# Fitting a nanobody to an asymmetrical bis(5'-nucleosyl)-tetraphosphatase

A surface that mixes charged groups, exposed backbone and hydrophobic side chains poses a chemical problem: a binder must displace water while compensating the polar groups it buries. Here that surface belongs to the asymmetrical bis(5'-nucleosyl)-tetraphosphatase of Eubacteriales, and the binder is a 115-residue nanobody.

Target sequence: MQYEVSSGAVVFTRKDNDIYFVIVKSLEGFYGFPKGHIEGNETEEETALRELYEEIGIRPQIIVGFRTTDEHPIPDKKDVIKRIIYFLAEYDNQQICYQEEELEGAYLVTYEEAMNAFQFESSKRILNEAKEFIE

Starting nanobody: QVQLVESGGGLVQAGGSLRLSCAASGFIFSYSSIAWYRQAPGKEREWVAAIYTSLGSLKYADSVKGRFTISRDNAKNTVYLQMNSLKPEDTAVYYCYVVDNKIYWGQGTQVTVSA

All structures and mutation effects are computed rather than measured. Each trial mutates the reference, meaning the best nanobody so far. Numbering runs sequentially along each chain.

## Trial 1: Ser54→Asp

Briefly, what does Ser54→Asp do to binding? It is predicted to impair it. In CDR2, Ser54 rests against target Gln61 and hydrogen-bonds to it through the backbone. With aspartate, no reliable pose emerges, perhaps because a carboxylate is costly to bury here.

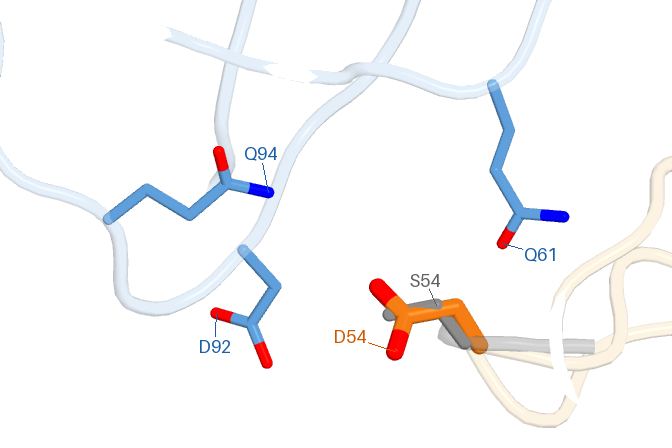
Ser54→Asp, with the old side chain gray, the new one orange, and target Gln61, Asp92 and Gln94 blue. Here and below, any dashes link polar atoms that lie close in one sampled model; a bond that most other predictions lack is treated as absent in the text.

## Trial 2: Ala35→Ile

What happens to binding with Ala35→Ile? It is predicted to rise, and this variant becomes the reference. Alanine at this CDR1 position only grazes target Val64, whereas isoleucine packs against it, plausibly filling a hydrophobic gap.

Binder Ser33 trades its hydrogen bond to target Ile62's backbone for one to Gln61, and binder Ser54 adds another to Gln61. Binder Lys59 gains contact with target Ile63, while binder Ile103 leaves target Thr43.

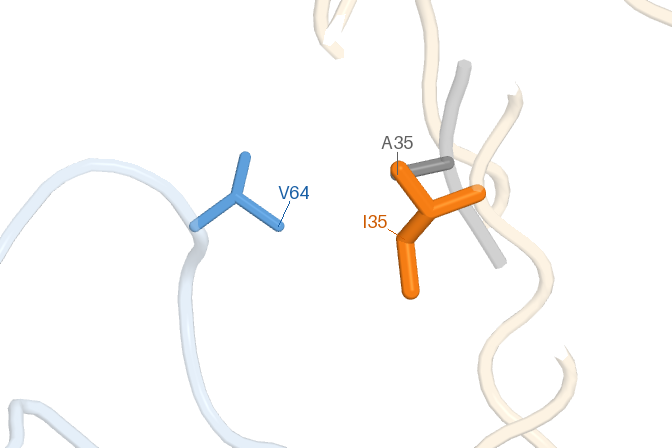
Ala35→Ile beside target Val64.

## Trial 3: Tyr52→Met

Is it correct that Tyr52→Met outperforms the reference? No, its predicted binding is far worse. Tyr52 in CDR2 lies against target Gln61 and Ile63 and hydrogen-bonds to the backbone of Val64. Methionine offers neither ring nor hydroxyl, which may explain why the nanobody can no longer be placed with confidence.

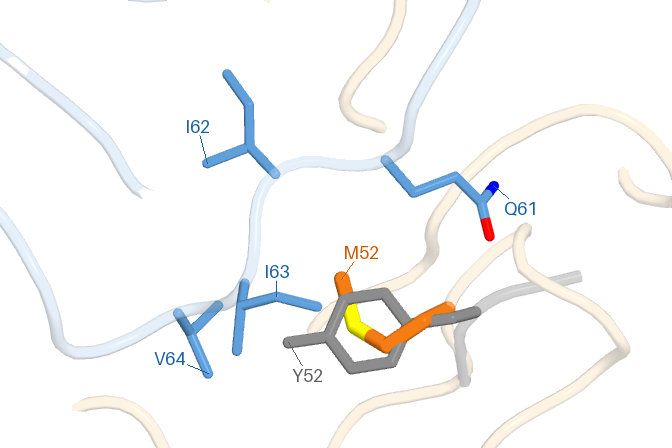
Tyr52→Met laid onto the earlier pose, with target Gln61 through Val64.

## Trial 4: Tyr52→Phe

If Tyr52→Phe is the only difference, does binding remain the same? No, it is predicted to fall sharply. Phenylalanine keeps the ring but lacks the hydroxyl for bonding to target Val64's backbone, and the pose becomes uncertain. This suggests that the hydrogen bond is an important anchor.

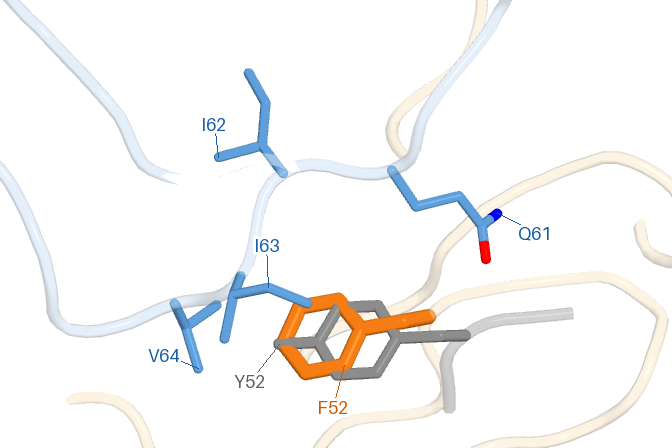
Tyr52→Phe laid onto the earlier pose, with target Gln61 through Val64.

## Trial 5: Ser32→Tyr

Would adopting Ser32→Tyr improve the binder? No, the prediction is a large setback. Ser32 in CDR1 only brushes target Gln61, and the tyrosine variant finds no convincing placement. A light contact need not mean spare room: the ring may crowd the loop.

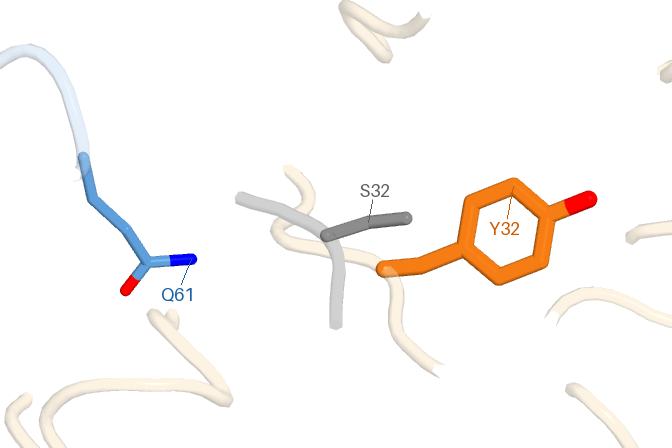
Ser32→Tyr laid onto the earlier pose, with target Gln61.

## Trial 6: Ile35→Leu

In short, how does Ile35→Leu affect binding? It weakens it in the model. The pose shifts, and residue 35 meets target Gln61 instead of Val64. Binder Ser33 and Ser54 lose their hydrogen bonds to Gln61, while binder Ser33, Tyr52 and Thr53 engage target Glu90. Since leucine and isoleucine are isomers, the position of the branch appears to matter.

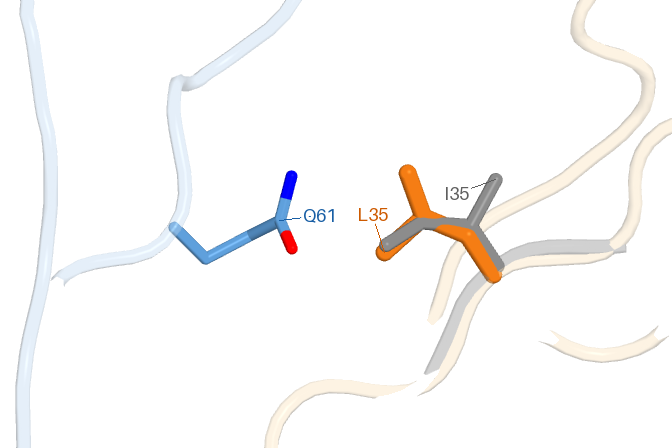
Ile35→Leu near target Gln61, with the old binder laid onto the new pose.

## Trial 7: Ile35→Phe

What becomes of binding with Ile35→Phe? It is expected to drop steeply. Isoleucine's packing against target Val64 gives way to an unresolved pose. Phenylalanine is also hydrophobic, but its rigid ring probably exceeds the available space.

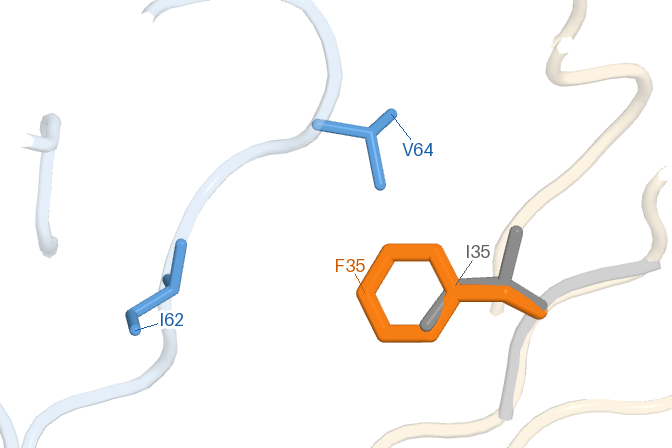
Ile35→Phe laid onto the earlier pose, with target Ile62 and Val64.

## Trial 8: Ser33→Asn

Is it fair to say that Ser33→Asn beats the reference? No, it is predicted to do much worse. Ser33 in CDR1 hydrogen-bonds to target Gln61, whereas asparagine yields no dependable pose. Its amide can form hydrogen bonds too, but may put them in unsuitable places.

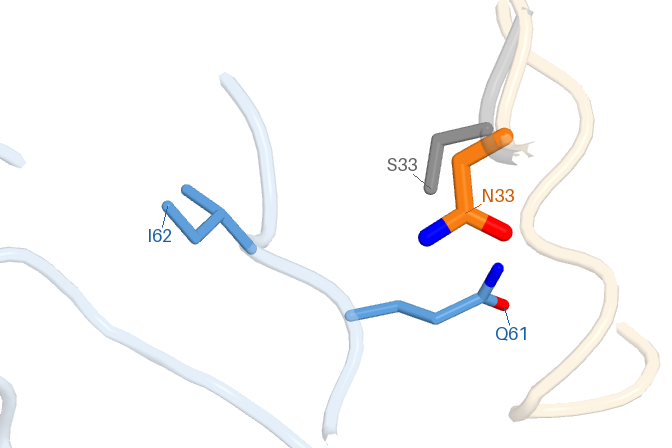
Ser33→Asn laid onto the earlier pose, with target Gln61 and Ile62.

## Trial 9: Leu55→Tyr

With Leu55→Tyr alone, does binding hold steady? No, modelled binding decreases greatly. Leu55 in CDR2 nestles against target Gln61, Glu90 and Tyr91, and its backbone bonds to Gln61. Tyrosine leaves the docking uncertain, possibly because a long, flat side chain cannot fit while that bond holds.

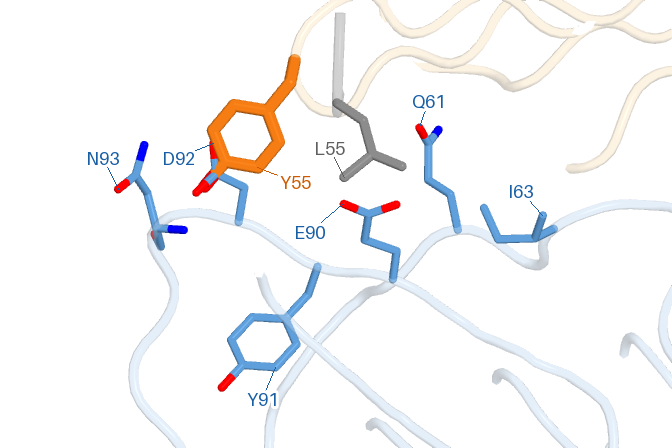
Leu55→Tyr laid onto the earlier pose, with target residues including Gln61, Glu90 and Tyr91.

## Trial 10: Ser33→Pro

Would switching to Ser33→Pro help? No, it is a predicted setback. Proline touches target Gln61 but cannot replace serine's hydrogen bond. Binder Tyr52 gains a bond to target Ile62's backbone, yet binder Ser54 and Leu55 lose their backbone bonds to Gln61. Proline's rigidity may disturb how CDR1 and CDR2 share that glutamine.

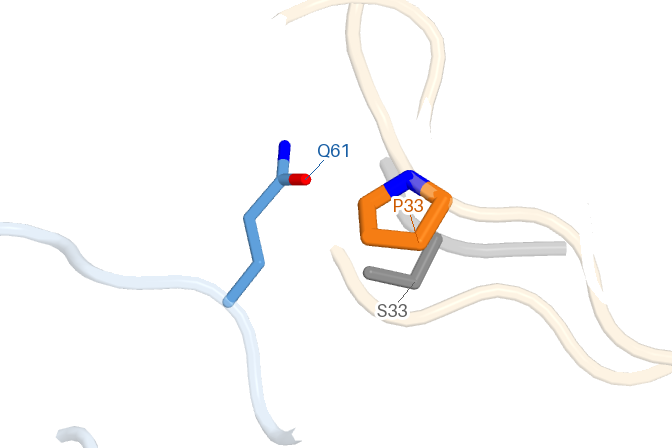
Ser33→Pro beside target Gln61.

## Trial 11: Tyr52→Leu

Briefly, what does Tyr52→Leu mean for binding? A severe predicted loss. Tyrosine's contacts with target Gln61, Ile63 and Val64 are replaced by no trustworthy arrangement. As with methionine and phenylalanine, hydrophobic bulk without the hydroxyl seems insufficient.

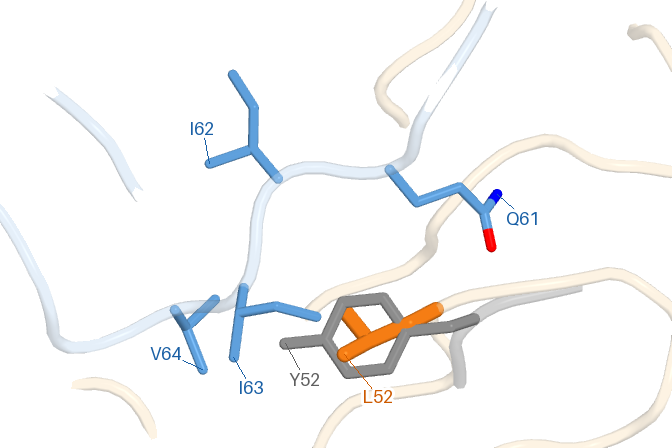
Tyr52→Leu laid onto the earlier pose, with target Gln61 through Val64.

## Trial 12: Asn101→Phe

What happens to binding with Asn101→Phe? It is expected to go up, and the mutation joins Ile35 in the reference. Asn101 in CDR3 hardly reaches target Arg59, while phenylalanine lies against both Arg59 and Tyr53. Aromatic rings pair well with other rings and with arginine's flat, positive end, which may account for the gain.

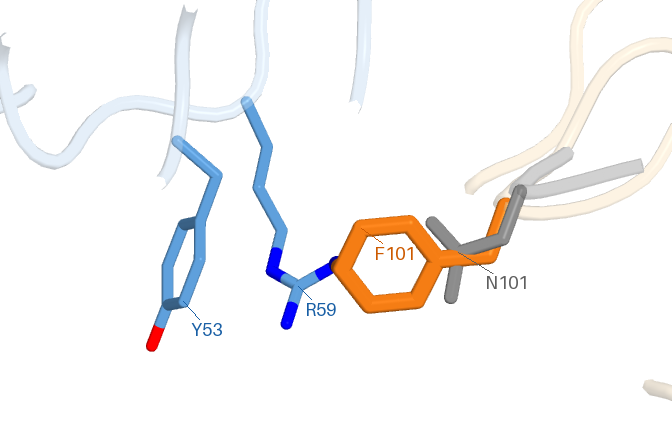
Asn101→Phe beside target Tyr53 and Arg59.

## Trial 13: Lys59→Phe

Is it correct that Lys59→Phe outperforms the reference? No, it underperforms in the prediction. The binder's Lys59, in CDR2, lies along target Ile63 and Val64, but phenylalanine keeps only Val64. Binder Phe101 gains contact with target Arg50, and binder Tyr97 loses a hydrogen bond to target Glu45. Lysine's flexible hydrocarbon stem may follow this surface better than a ring can.

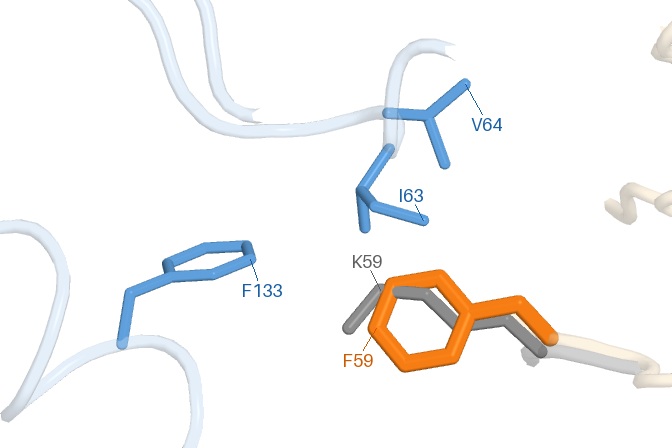
Lys59→Phe beside target Ile63, Val64 and Phe133.

## Trial 14: Ser33→Gln

If only Ser33→Gln differs, is binding unchanged? No, computed binding decreases. Glutamine exchanges serine's bond to target Gln61 for packing, and bonds to target Ile62's backbone. Binder Ala50 and Lys59 gain contacts with target Val64. However, binder Ser32 and Leu55 lose their backbone bonds to Gln61, and Leu55 its packing there, losses that seem to outweigh the gains.

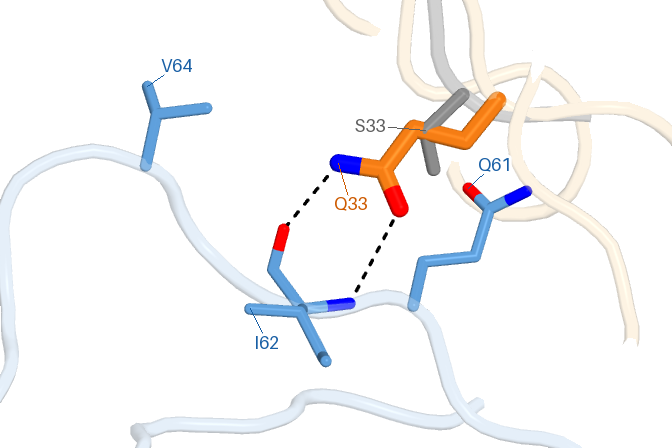
Ser33→Gln beside target Gln61, Ile62 and Val64.

## Trial 15: Leu55→His

Would taking Leu55→His improve matters? No, it is a major predicted setback. Leucine's fit against target Gln61, Glu90 and Tyr91 gives way to an unsettled pose. Histidine, like tyrosine, is flat and more polar, so this spot may prefer an aliphatic side chain.

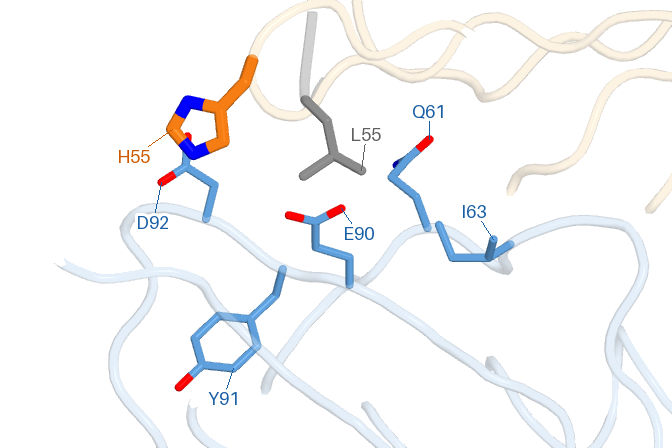
Leu55→His with target residues including Gln61, Glu90 and Tyr91.

## Trial 16: Ser33→Val

In brief, how does Ser33→Val affect binding? It is predicted to improve it, and the reference now carries Val33 too. Valine replaces the hydrogen bond to target Gln61 with packing. Binder Ala50 meets target Val64, binder Lys59 bonds to Val64's backbone, and binder Leu55 reaches target Asp92, although binder Tyr97 loses its bond to target Glu45.

Unlike proline and glutamine, valine preserves the neighbouring backbone bonds to Gln61, probably thanks to a compact shape without proline's ring.

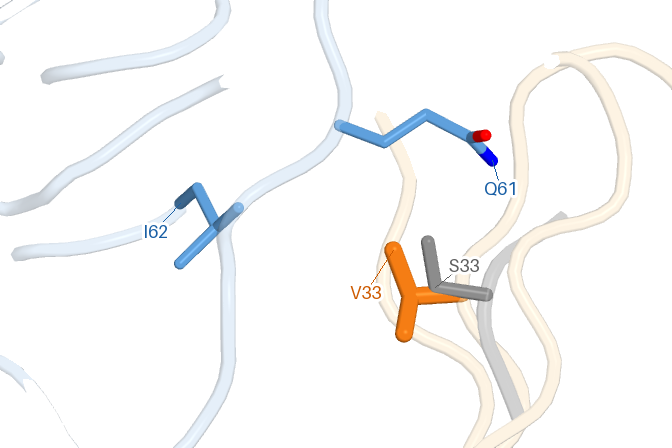
Ser33→Val beside target Gln61 and Ile62.

## Trial 17: Ser54→Val

Where does binding go with Ser54→Val? It is predicted to go down. Valine keeps serine's packing and backbone bond with target Gln61, so the local contacts do not explain the result. Further away, binder Tyr31 loses its packing against target Arg59, as do binder Ala50 and Lys59 against target Val64, while binder Tyr97 regains its bond to target Glu45.

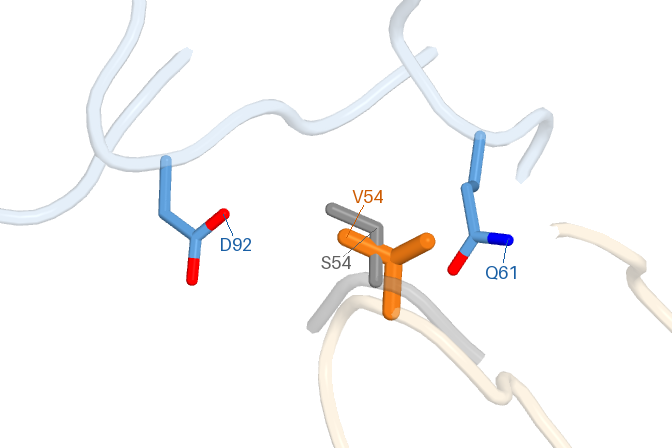
Ser54→Val beside target Gln61 and Asp92.

## Which design comes out best?

The Ser33→Val/Ala35→Ile/Asn101→Phe nanobody is predicted to bind far better than the starting design, with a confidently modelled interface.

Final sequence: QVQLVESGGGLVQAGGSLRLSCAASGFIFSYSVIIWYRQAPGKEREWVAAIYTSLGSLKYADSVKGRFTISRDNAKNTVYLQMNSLKPEDTAVYYCYVVDFKIYWGQGTQVTVSA

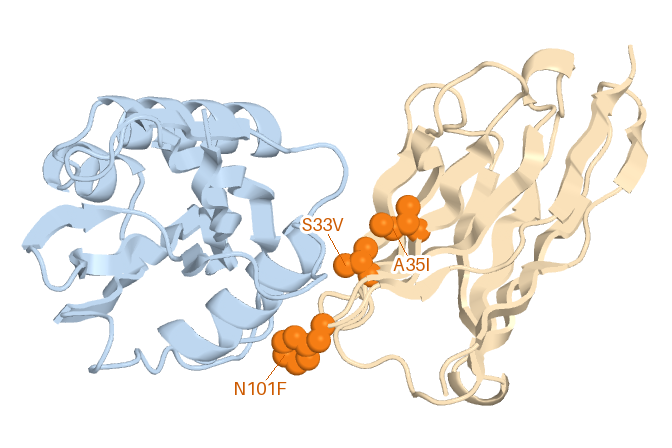
The final complex, with the target pale blue, the binder pale orange and the mutated side chains as orange spheres.

## What does this target want from a binder?

The predictions favor a close fit around the target loop from Gln61 to Val64. Binder residues 31, 32, 54 and 55 hold Gln61 through backbone hydrogen bonds, with small serines preferred at 32 and 54, leucine at 55 and compact valine alongside at 33. At Val64, the favored binder offers β-branched Ile35, flexible Lys59 and the hydroxyl of Tyr52, with further packing from Trp47 and Ala50.

In CDR3, the predictions favor aromatic Phe101, which ends up against target Leu49, Arg50, Tyr53 and Arg59. Binder Asp100 forms a salt bridge with that arginine and binder Ile103 covers target Thr43, Glu45 and Glu46, though neither position is varied here.

The predictions argue against removing the hydroxyl at binder position 52, placing aromatic rings at 32, 35, 55 or 59, or using leucine at 35. They also disfavor amides or proline at 33, and aspartate or valine at 54. New contacts appear to be a poor trade when they cost backbone bonds to target Gln61.